# Reshaping a minibinder against a head-to-tail stopper

The target was the head-to-tail stopper from an unclassified Fromanvirus.

Target sequence: MKVRNTGDTPAAELRPGDLVIRDNVVFEVKHVEYVPVAEKVRVDAEFTTVLATYSHQMDLSAHERLTRLELEV

Starting minibinder: NRELRQAEQIAEQFFSETGLDKEKASPSQIQIVAQRAKSALGLPDKYDPFPVDASKFLSPEIFEKSEKLLKRLKKKYLQ

Co-folded model of the target and the binder:
Amino acid sequence: MKVRNTGDTPAAELRPGDLVIRDNVVFEVKHVEYVPVAEKVRVDAEFTTVLATYSHQMDLSAHERLTRLELEV
Amino acid sequence: NRELRQAEQIAEQFFSETGLDKEKASPSQIQIVAQRAKSALGLPDKYDPFPVDASKFLSPEIFEKSEKLLKRLKKKYLQ
Repeated sequence: MKVRNTGDTPAAELRPGDLVIRDNVVFEVKHVEYVPVAEKVRVDAEFTTVLATYSHQMDLSAHERLTRLELEV
Repeated sequence: NRELRQAEQIAEQFFSETGLDKEKASPSQIQIVAQRAKSALGLPDKYDPFPVDASKFLSPEIFEKSEKLLKRLKKKYLQ
């Protein structure tokens, strides 16, 4: 499995199925809740290790940019 | 799978012996423990373009205990 950096993406543009990397961990986005009035995004994500898949929630500014990855087959 | 069960047991040993609180550990810390459990058993690492630097995400005390435990476990399992 290979991953490819597709550039930085605003948090508001994240969609379920996207892969993002933060603090050297690759997360799969599972759900995105955008709160326009507050300019915030809540991201429910998962990361997987050899032991298990873990849930993780991120509260981000809608304008925060995250590094997005794509899987190459 | 016997190797997966061993990796889980070793990961629990890392949490208990280093003092890293499993319930409060960050995603990076969890991934470090998982990677070290796998390393202790000599399991092949799949390509990982973003390896986690343990010294960056663990306190010096926890990092030192983790290093000692890893060295001990490698002697036990990889002689």

All structures and binding effects described here were computed, and none was measured.

## Helix 2 and the binder's loop

The bottom line on A34R/K56A was far poorer predicted binding than for the starting design, which remained the running best. In the binder's helix 2, A34 had rested against target T49 and L51, while loop residue K56 had only grazed target N24. The mutant could not be placed reliably on the target. Arginine may have been too large for the alanine's space, although the two replacements were not tested apart.

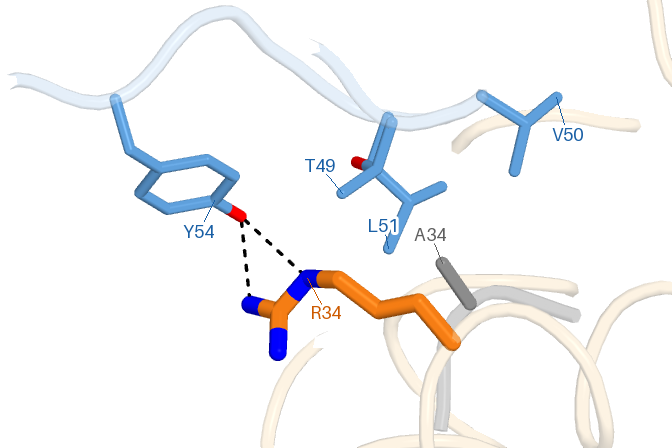
A34R near target T49, V50, L51 and Y54, with the old side chain gray, the new one orange and target residues blue. The close-ups each come from a single predicted structure, whose polar contacts are dashed; the text follows the consensus of the predictions, so the two can differ.

As for F50I, the binder was predicted to bind about as well as before, and the replacement was not kept. The phenylalanine in the binder's loop had covered a hydrophobic patch of target V3, I21, V26 and L69, of which the smaller isoleucine reached only I21. Binder Y47 gained a contact with target L71, which may have offset the loss.

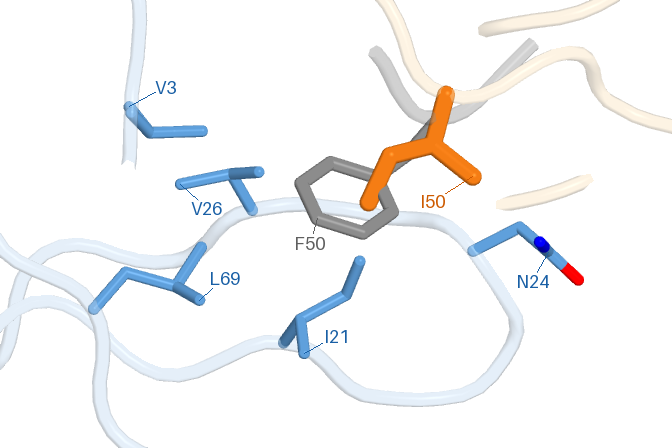
F50I beside target V3, I21, N24, V26 and L69.

## Helix 1 and the contacts around target N24

The status of E8L/D48N was improved predicted affinity, and this mutant became the running best. In helix 1, E8 had hardly reached target L51, whereas leucine settled against it, a natural pairing of nonpolar side chains. In the loop, D48 had lacked a steady partner, whereas asparagine hydrogen-bonded to the backbone of target N24. Binder A7 and Y47 also gained contacts with target V50 and T48, respectively. Either replacement, or both, could have supplied the benefit.

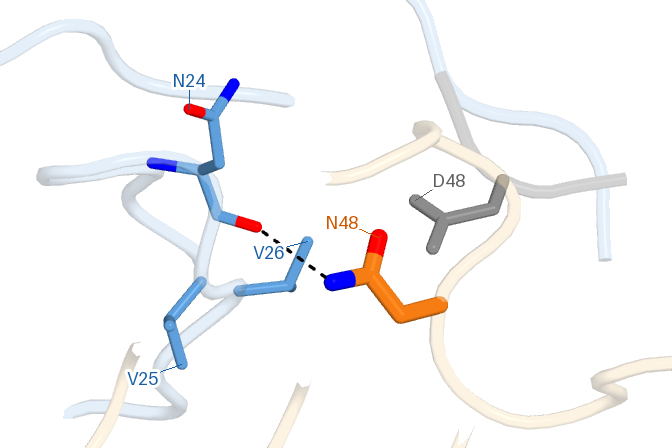
D48N near target N24, V25 and V26, with the old binder laid onto the new pose.

With L4R installed, the design proved a superior binder in the model and was carried forward. Leucine at this helix 1 position had simply leaned on target V50. Arginine preserved that contact and added hydrogen bonds to the backbone of target V50 and L51. It probably suited the site because its long stem can lie along a nonpolar surface while its tip donates hydrogen bonds.

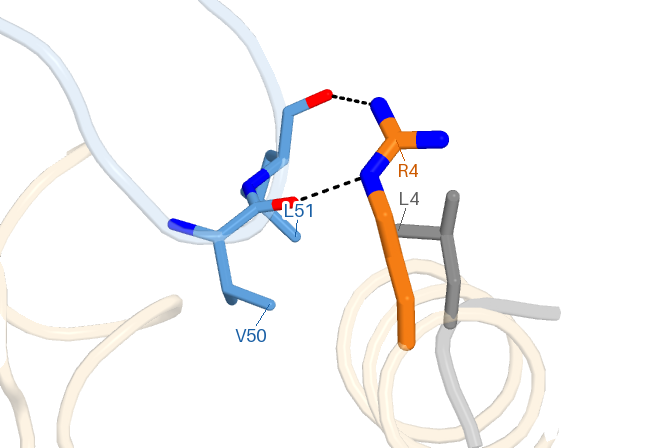
L4R beside target V50 and L51.

## Facing the target's strands and their adjoining loops

The model said Q31S/F57Y left the interface about as strong as before, so the running best stood. In helix 2, Q31 had lain against target V25, while the shorter serine only brushed V25, F47 and T49. In the binder's loop, tyrosine kept the contact of F57 with target D23 and added hydrogen bonds to the D23 backbone and to target N24. A loss and a gain may have cancelled, or neither may have mattered much.

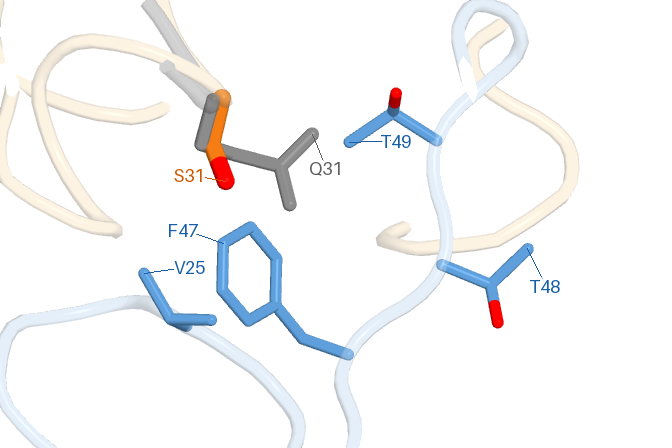
Q31S near target V25, F47, T48 and T49.

For I30R, the bottom line was poorer predicted binding, and isoleucine stayed. This helix 2 residue sat against the rings of target F47 and Y54, and arginine touched both as well, so the contacts alone did not explain the drop. A compact hydrophobic side chain plausibly fitted there better than a flexible, charged one that is costly to shield from water.

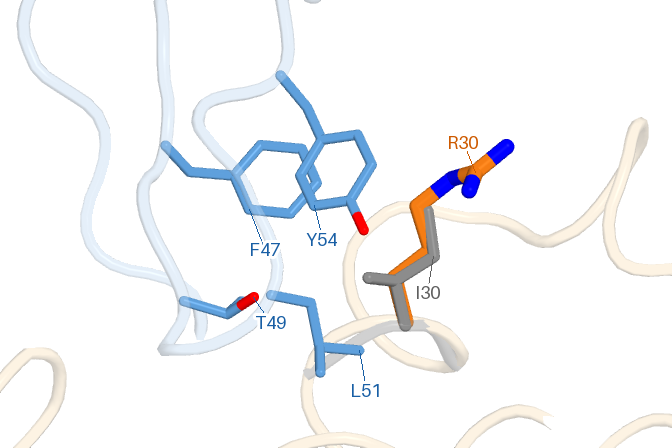
I30R beside target F47, T49, L51 and Y54.

As for N48L, the binder ended up binding worse in the prediction, and the mutant was set aside. Leucine is close to asparagine in size, but its side chain cannot hydrogen-bond, and the link to the backbone of target N24 dwindled to a glancing touch. Binder Y47 also lost target T48, and binder F50 lost target V3 and V26. This suggested that the asparagine helped seat the surrounding loop.

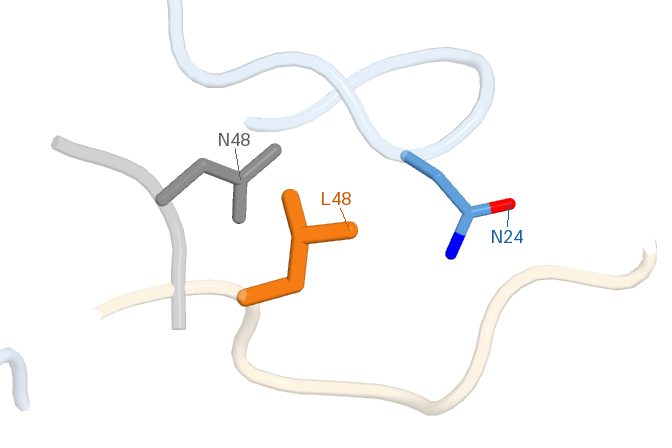
N48L near target N24, with the old binder superimposed on the new pose.

Predicted affinity for L8V/P49G was diminished versus the running best, so neither replacement was kept. In helix 1, valine met target V50 where leucine had met L51. In the loop, glycine gave up the proline's faint contacts with target M1 and V3. Binder R4 and N48 lost their hydrogen bonds to target L51 and N24, respectively, and binder Y47 lost target T48. Glycine may have loosened the loop, though this pair could not settle the cause.

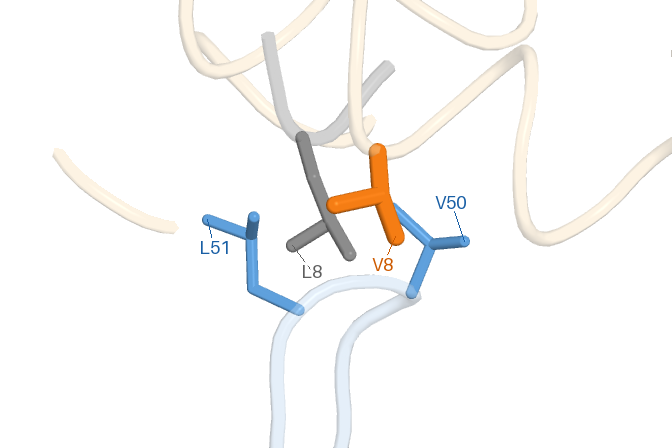
L8V beside target V50 and L51.

With N48R installed, the design was modelled as an inferior binder, and N48 was retained. Arginine found no lasting partner in place of the hydrogen bond to target N24, and neighbouring binder Y47 lost its contacts with target T48 and T49. Since both a nonpolar and a long charged residue had fallen short, the position appeared to favor a short polar group with the reach to meet the target backbone.

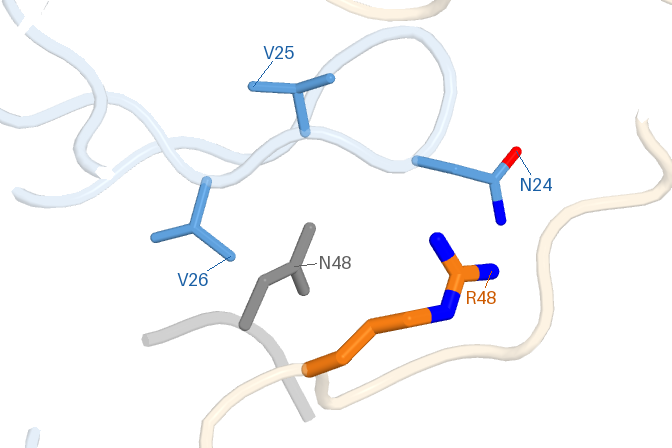
N48R near target N24, V25 and V26.

## Around target V50, L51 and D23

According to the model, R4L/V52S weakened the interface, and the running best was unchanged. Leucine in helix 1 lacked the arginine's hydrogen bonds and only skimmed target V50 and L51, while binder A7 lost V50. In the loop, serine made lighter contact with target N24 than valine had. New hydrogen bonds to N24 from binder Q31 and the P51 backbone evidently did not compensate.

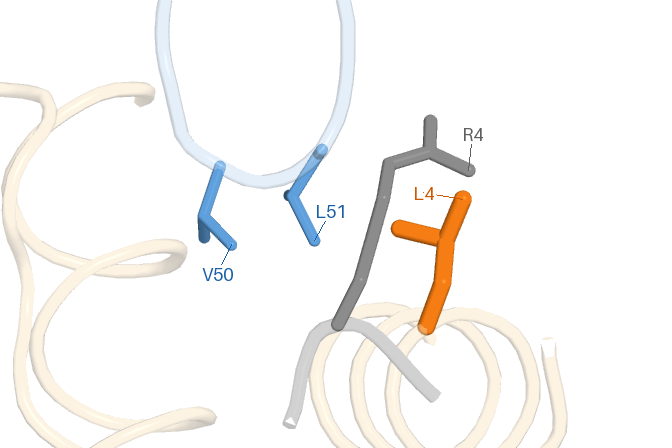
R4L beside target V50 and L51.

The verdict on A34F was far poorer predicted binding, and alanine stayed. No dependable bound arrangement emerged, so there were no new contacts to inspect. Alanine had fitted against target T49 and L51, and this single replacement suggested that helix 2 approached them too closely to admit a ring. The same crowding could account for the earlier A34R/K56A result.

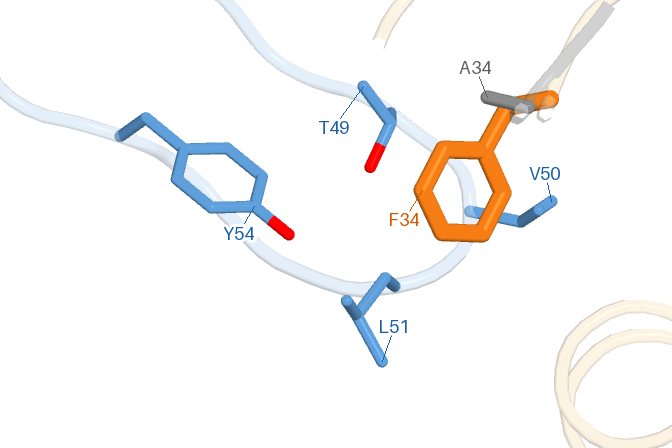
A34F near target T49, V50, L51 and Y54.

As for S28N, the binder ended up with better predicted binding and became the running best. Serine and asparagine at this helix 2 position both hydrogen-bonded to the backbone of target D23, and the gains appeared in the binder's loop. There, F50 added a contact with target N24, the P51 backbone hydrogen-bonded to that same residue, and K56 formed a salt bridge with target D23. The longer amide may have held its bond at a spacing that let the loop settle closer.

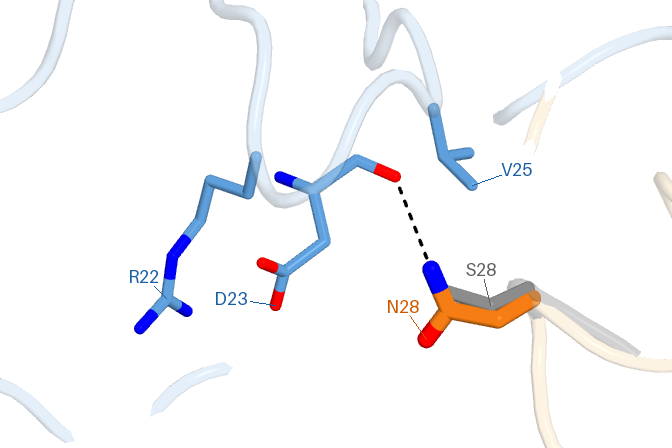
S28N beside target R22, D23 and V25.

The status of A34S was reduced predicted affinity relative to the new running best, and it was dropped. Serine kept the contact with target T49 and hydrogen-bonded to the V50 backbone, but no longer rested on L51. Binder R4 lost its hydrogen bonds to target V50 and L51, and fresh contacts from binder F15, I30 and N48 did not rescue the mutant. Even an added hydroxyl seemed enough to disturb this close fit.

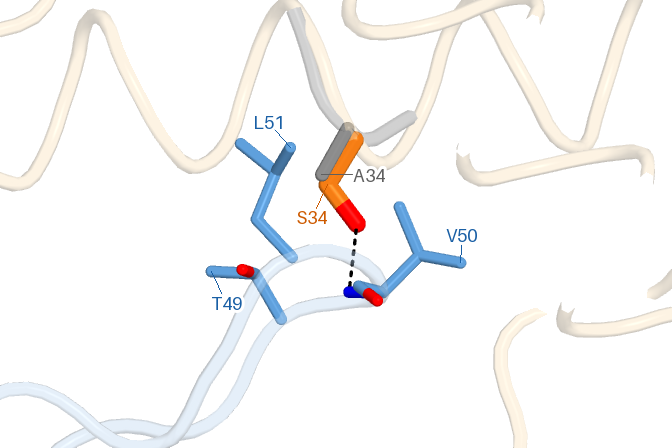
A34S near target T49, V50 and L51.

## The hydrophobic patches and their edges

With I30N/P49S in place, the design was predicted to be a far inferior binder and went no further. Binder I30 had nestled against target F47 and Y54, while P49 had only brushed target M1. The mutant yielded no trustworthy complex. Placing a polar amide against aromatic rings was a plausible cause, in keeping with I30R, but losing the proline's rigidity may also have contributed.

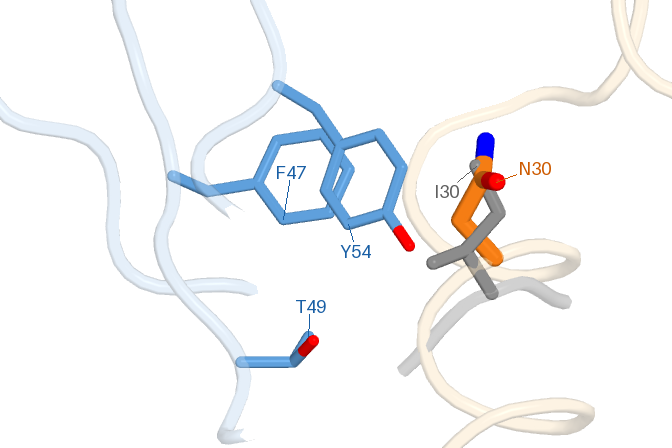
I30N beside target F47, T49 and Y54.

The model said L8V on its own left the strength of the interface essentially intact, and L8 was kept. Valine still reached target L51 from helix 1, although binder A34 lost its contact with that residue. This tolerance pointed toward glycine as the liability in L8V/P49G, with the caution that the earlier mutant had lacked N28.

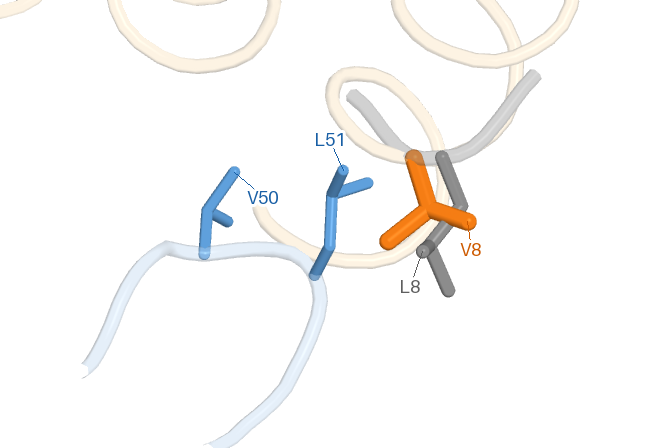
L8V near target V50 and L51.

The bottom line on R4M/V52L was much poorer computed binding, leaving the running best in place. Methionine is long like arginine but lacks its hydrogen-bond donors, and it merely grazed target V50. Leucine in the loop maintained the valine's contact with target N24. Binder F50 gained target L69, but the salt bridge from binder K56 to target D23 disappeared. Losing the R4 hydrogen bonds probably hurt, though the extra bulk at position 52 could not be ruled out.

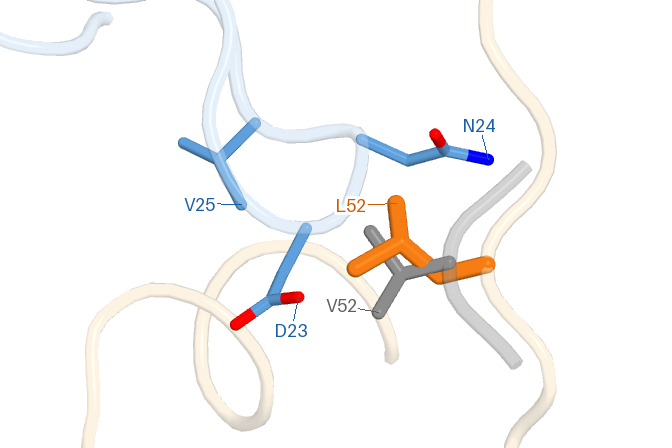
V52L beside target D23, N24 and V25.

As for R4L/F50I, the binder was expected to bind far worse, and the pair was rejected. It removed both the arginine that bonded to the backbone of target V50 and L51 and the ring that covered target V3, I21, N24 and V26. The mutant's position on the target was uncertain. Weakening helix 1 and the loop together may have been too much, but the share of each was unknown.

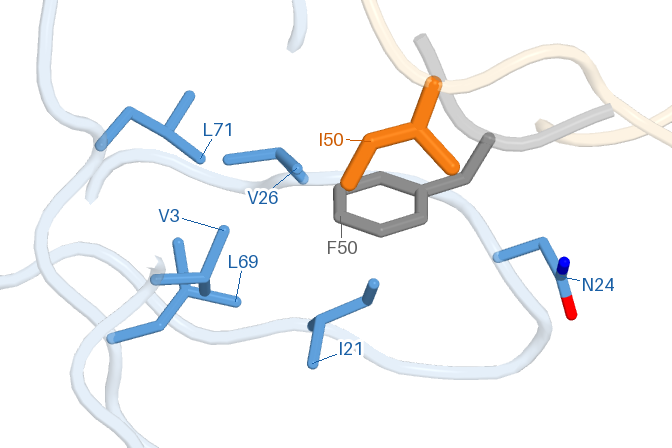
F50I near target V3, I21, N24, V26, L69 and L71.

Predicted affinity for L8M/P51A stayed near that of the running best, which was retained. Methionine took over the leucine's contact with target L51, again suggesting that several nonpolar side chains could serve there. Alanine in the loop preserved the hydrogen bond to target N24, presumably because that bond came from the binder's backbone and did not require the proline ring.

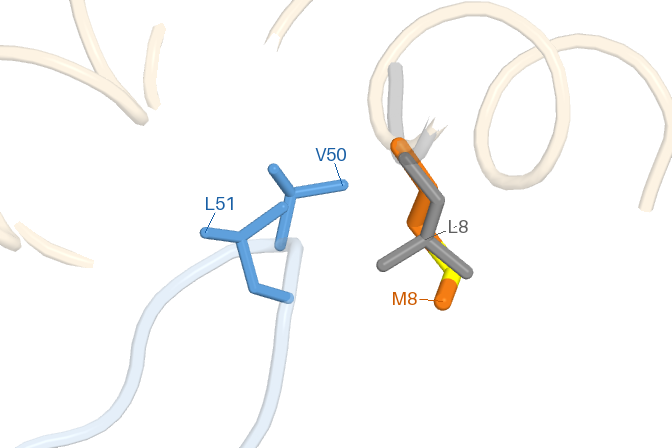
L8M beside target V50 and L51.

With F50I alone installed in the running best, the design proved a far inferior binder in the model, and phenylalanine stayed. Isoleucine held on to target I21 but lost V3, N24 and V26. Binder P27 gained target V25 as Q31 lost it, and the salt bridge from binder K56 to target D23 broke. The same replacement had been neutral in the starting design, so the loop may have come to depend on the ring as its other contacts developed.

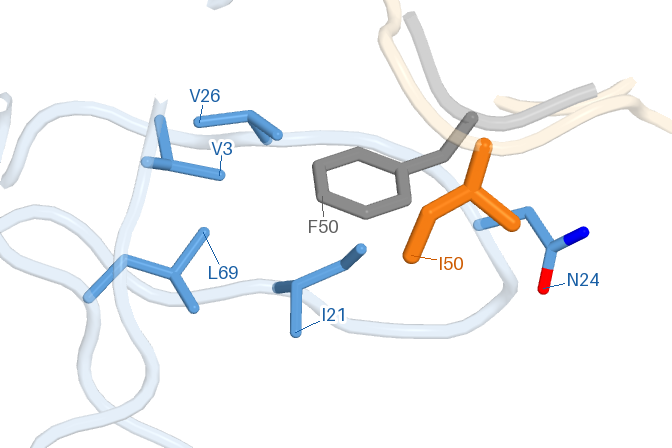
F50I among target V3, I21, N24, V26 and L69.

## The interface as a whole

The best design overall carried L4R/E8L/S28N/D48N. It was predicted to bind far better than the starting design, and its interface was modelled with confidence.

Final sequence: NRERRQALQIAEQFFSETGLDKEKASPNQIQIVAQRAKSALGLPDKYNPFPVDASKFLSPEIFEKSEKLLKRLKKKYLQ

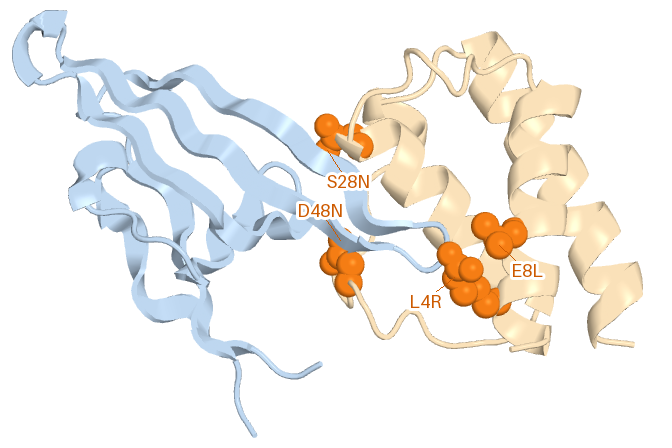
The whole final complex, with the target pale blue, the binder pale orange and side chains that differ from the start as orange spheres.

At target V50 and L51, the predictions favored nonpolar contact combined with hydrogen bonds to the backbone. In the binder's helix 1, R4 supplied both, supported by A7, A11 and a hydrophobic residue at position 8, where leucine, valine and methionine performed similarly.

In helix 2, they favored a hydrophobic I30 against target F47 and Y54, with binder P27 alongside, and a small A34 against target T49 and L51. Asparagine was preferred to serine at binder position 28, facing the backbone of target D23.

In the binder's loop, they favored N48 for bonding to the backbone of target N24 and an aromatic F50 over target V3, I21 and V26. Binder Y47 lay along target T48 to V50, while binder P51, V52, K56 and F57 gathered around target D23 and N24.

The predictions argued against enlarging binder position 34, putting a charged or probably any polar residue at 30, using leucine or arginine at 48, and giving up R4 or F50. Replacing P49 also looked risky, although it was never tested alone. An added hydrogen bond did not guarantee better predicted binding, and a replacement tolerated in one design could be costly once the rest of the interface had changed.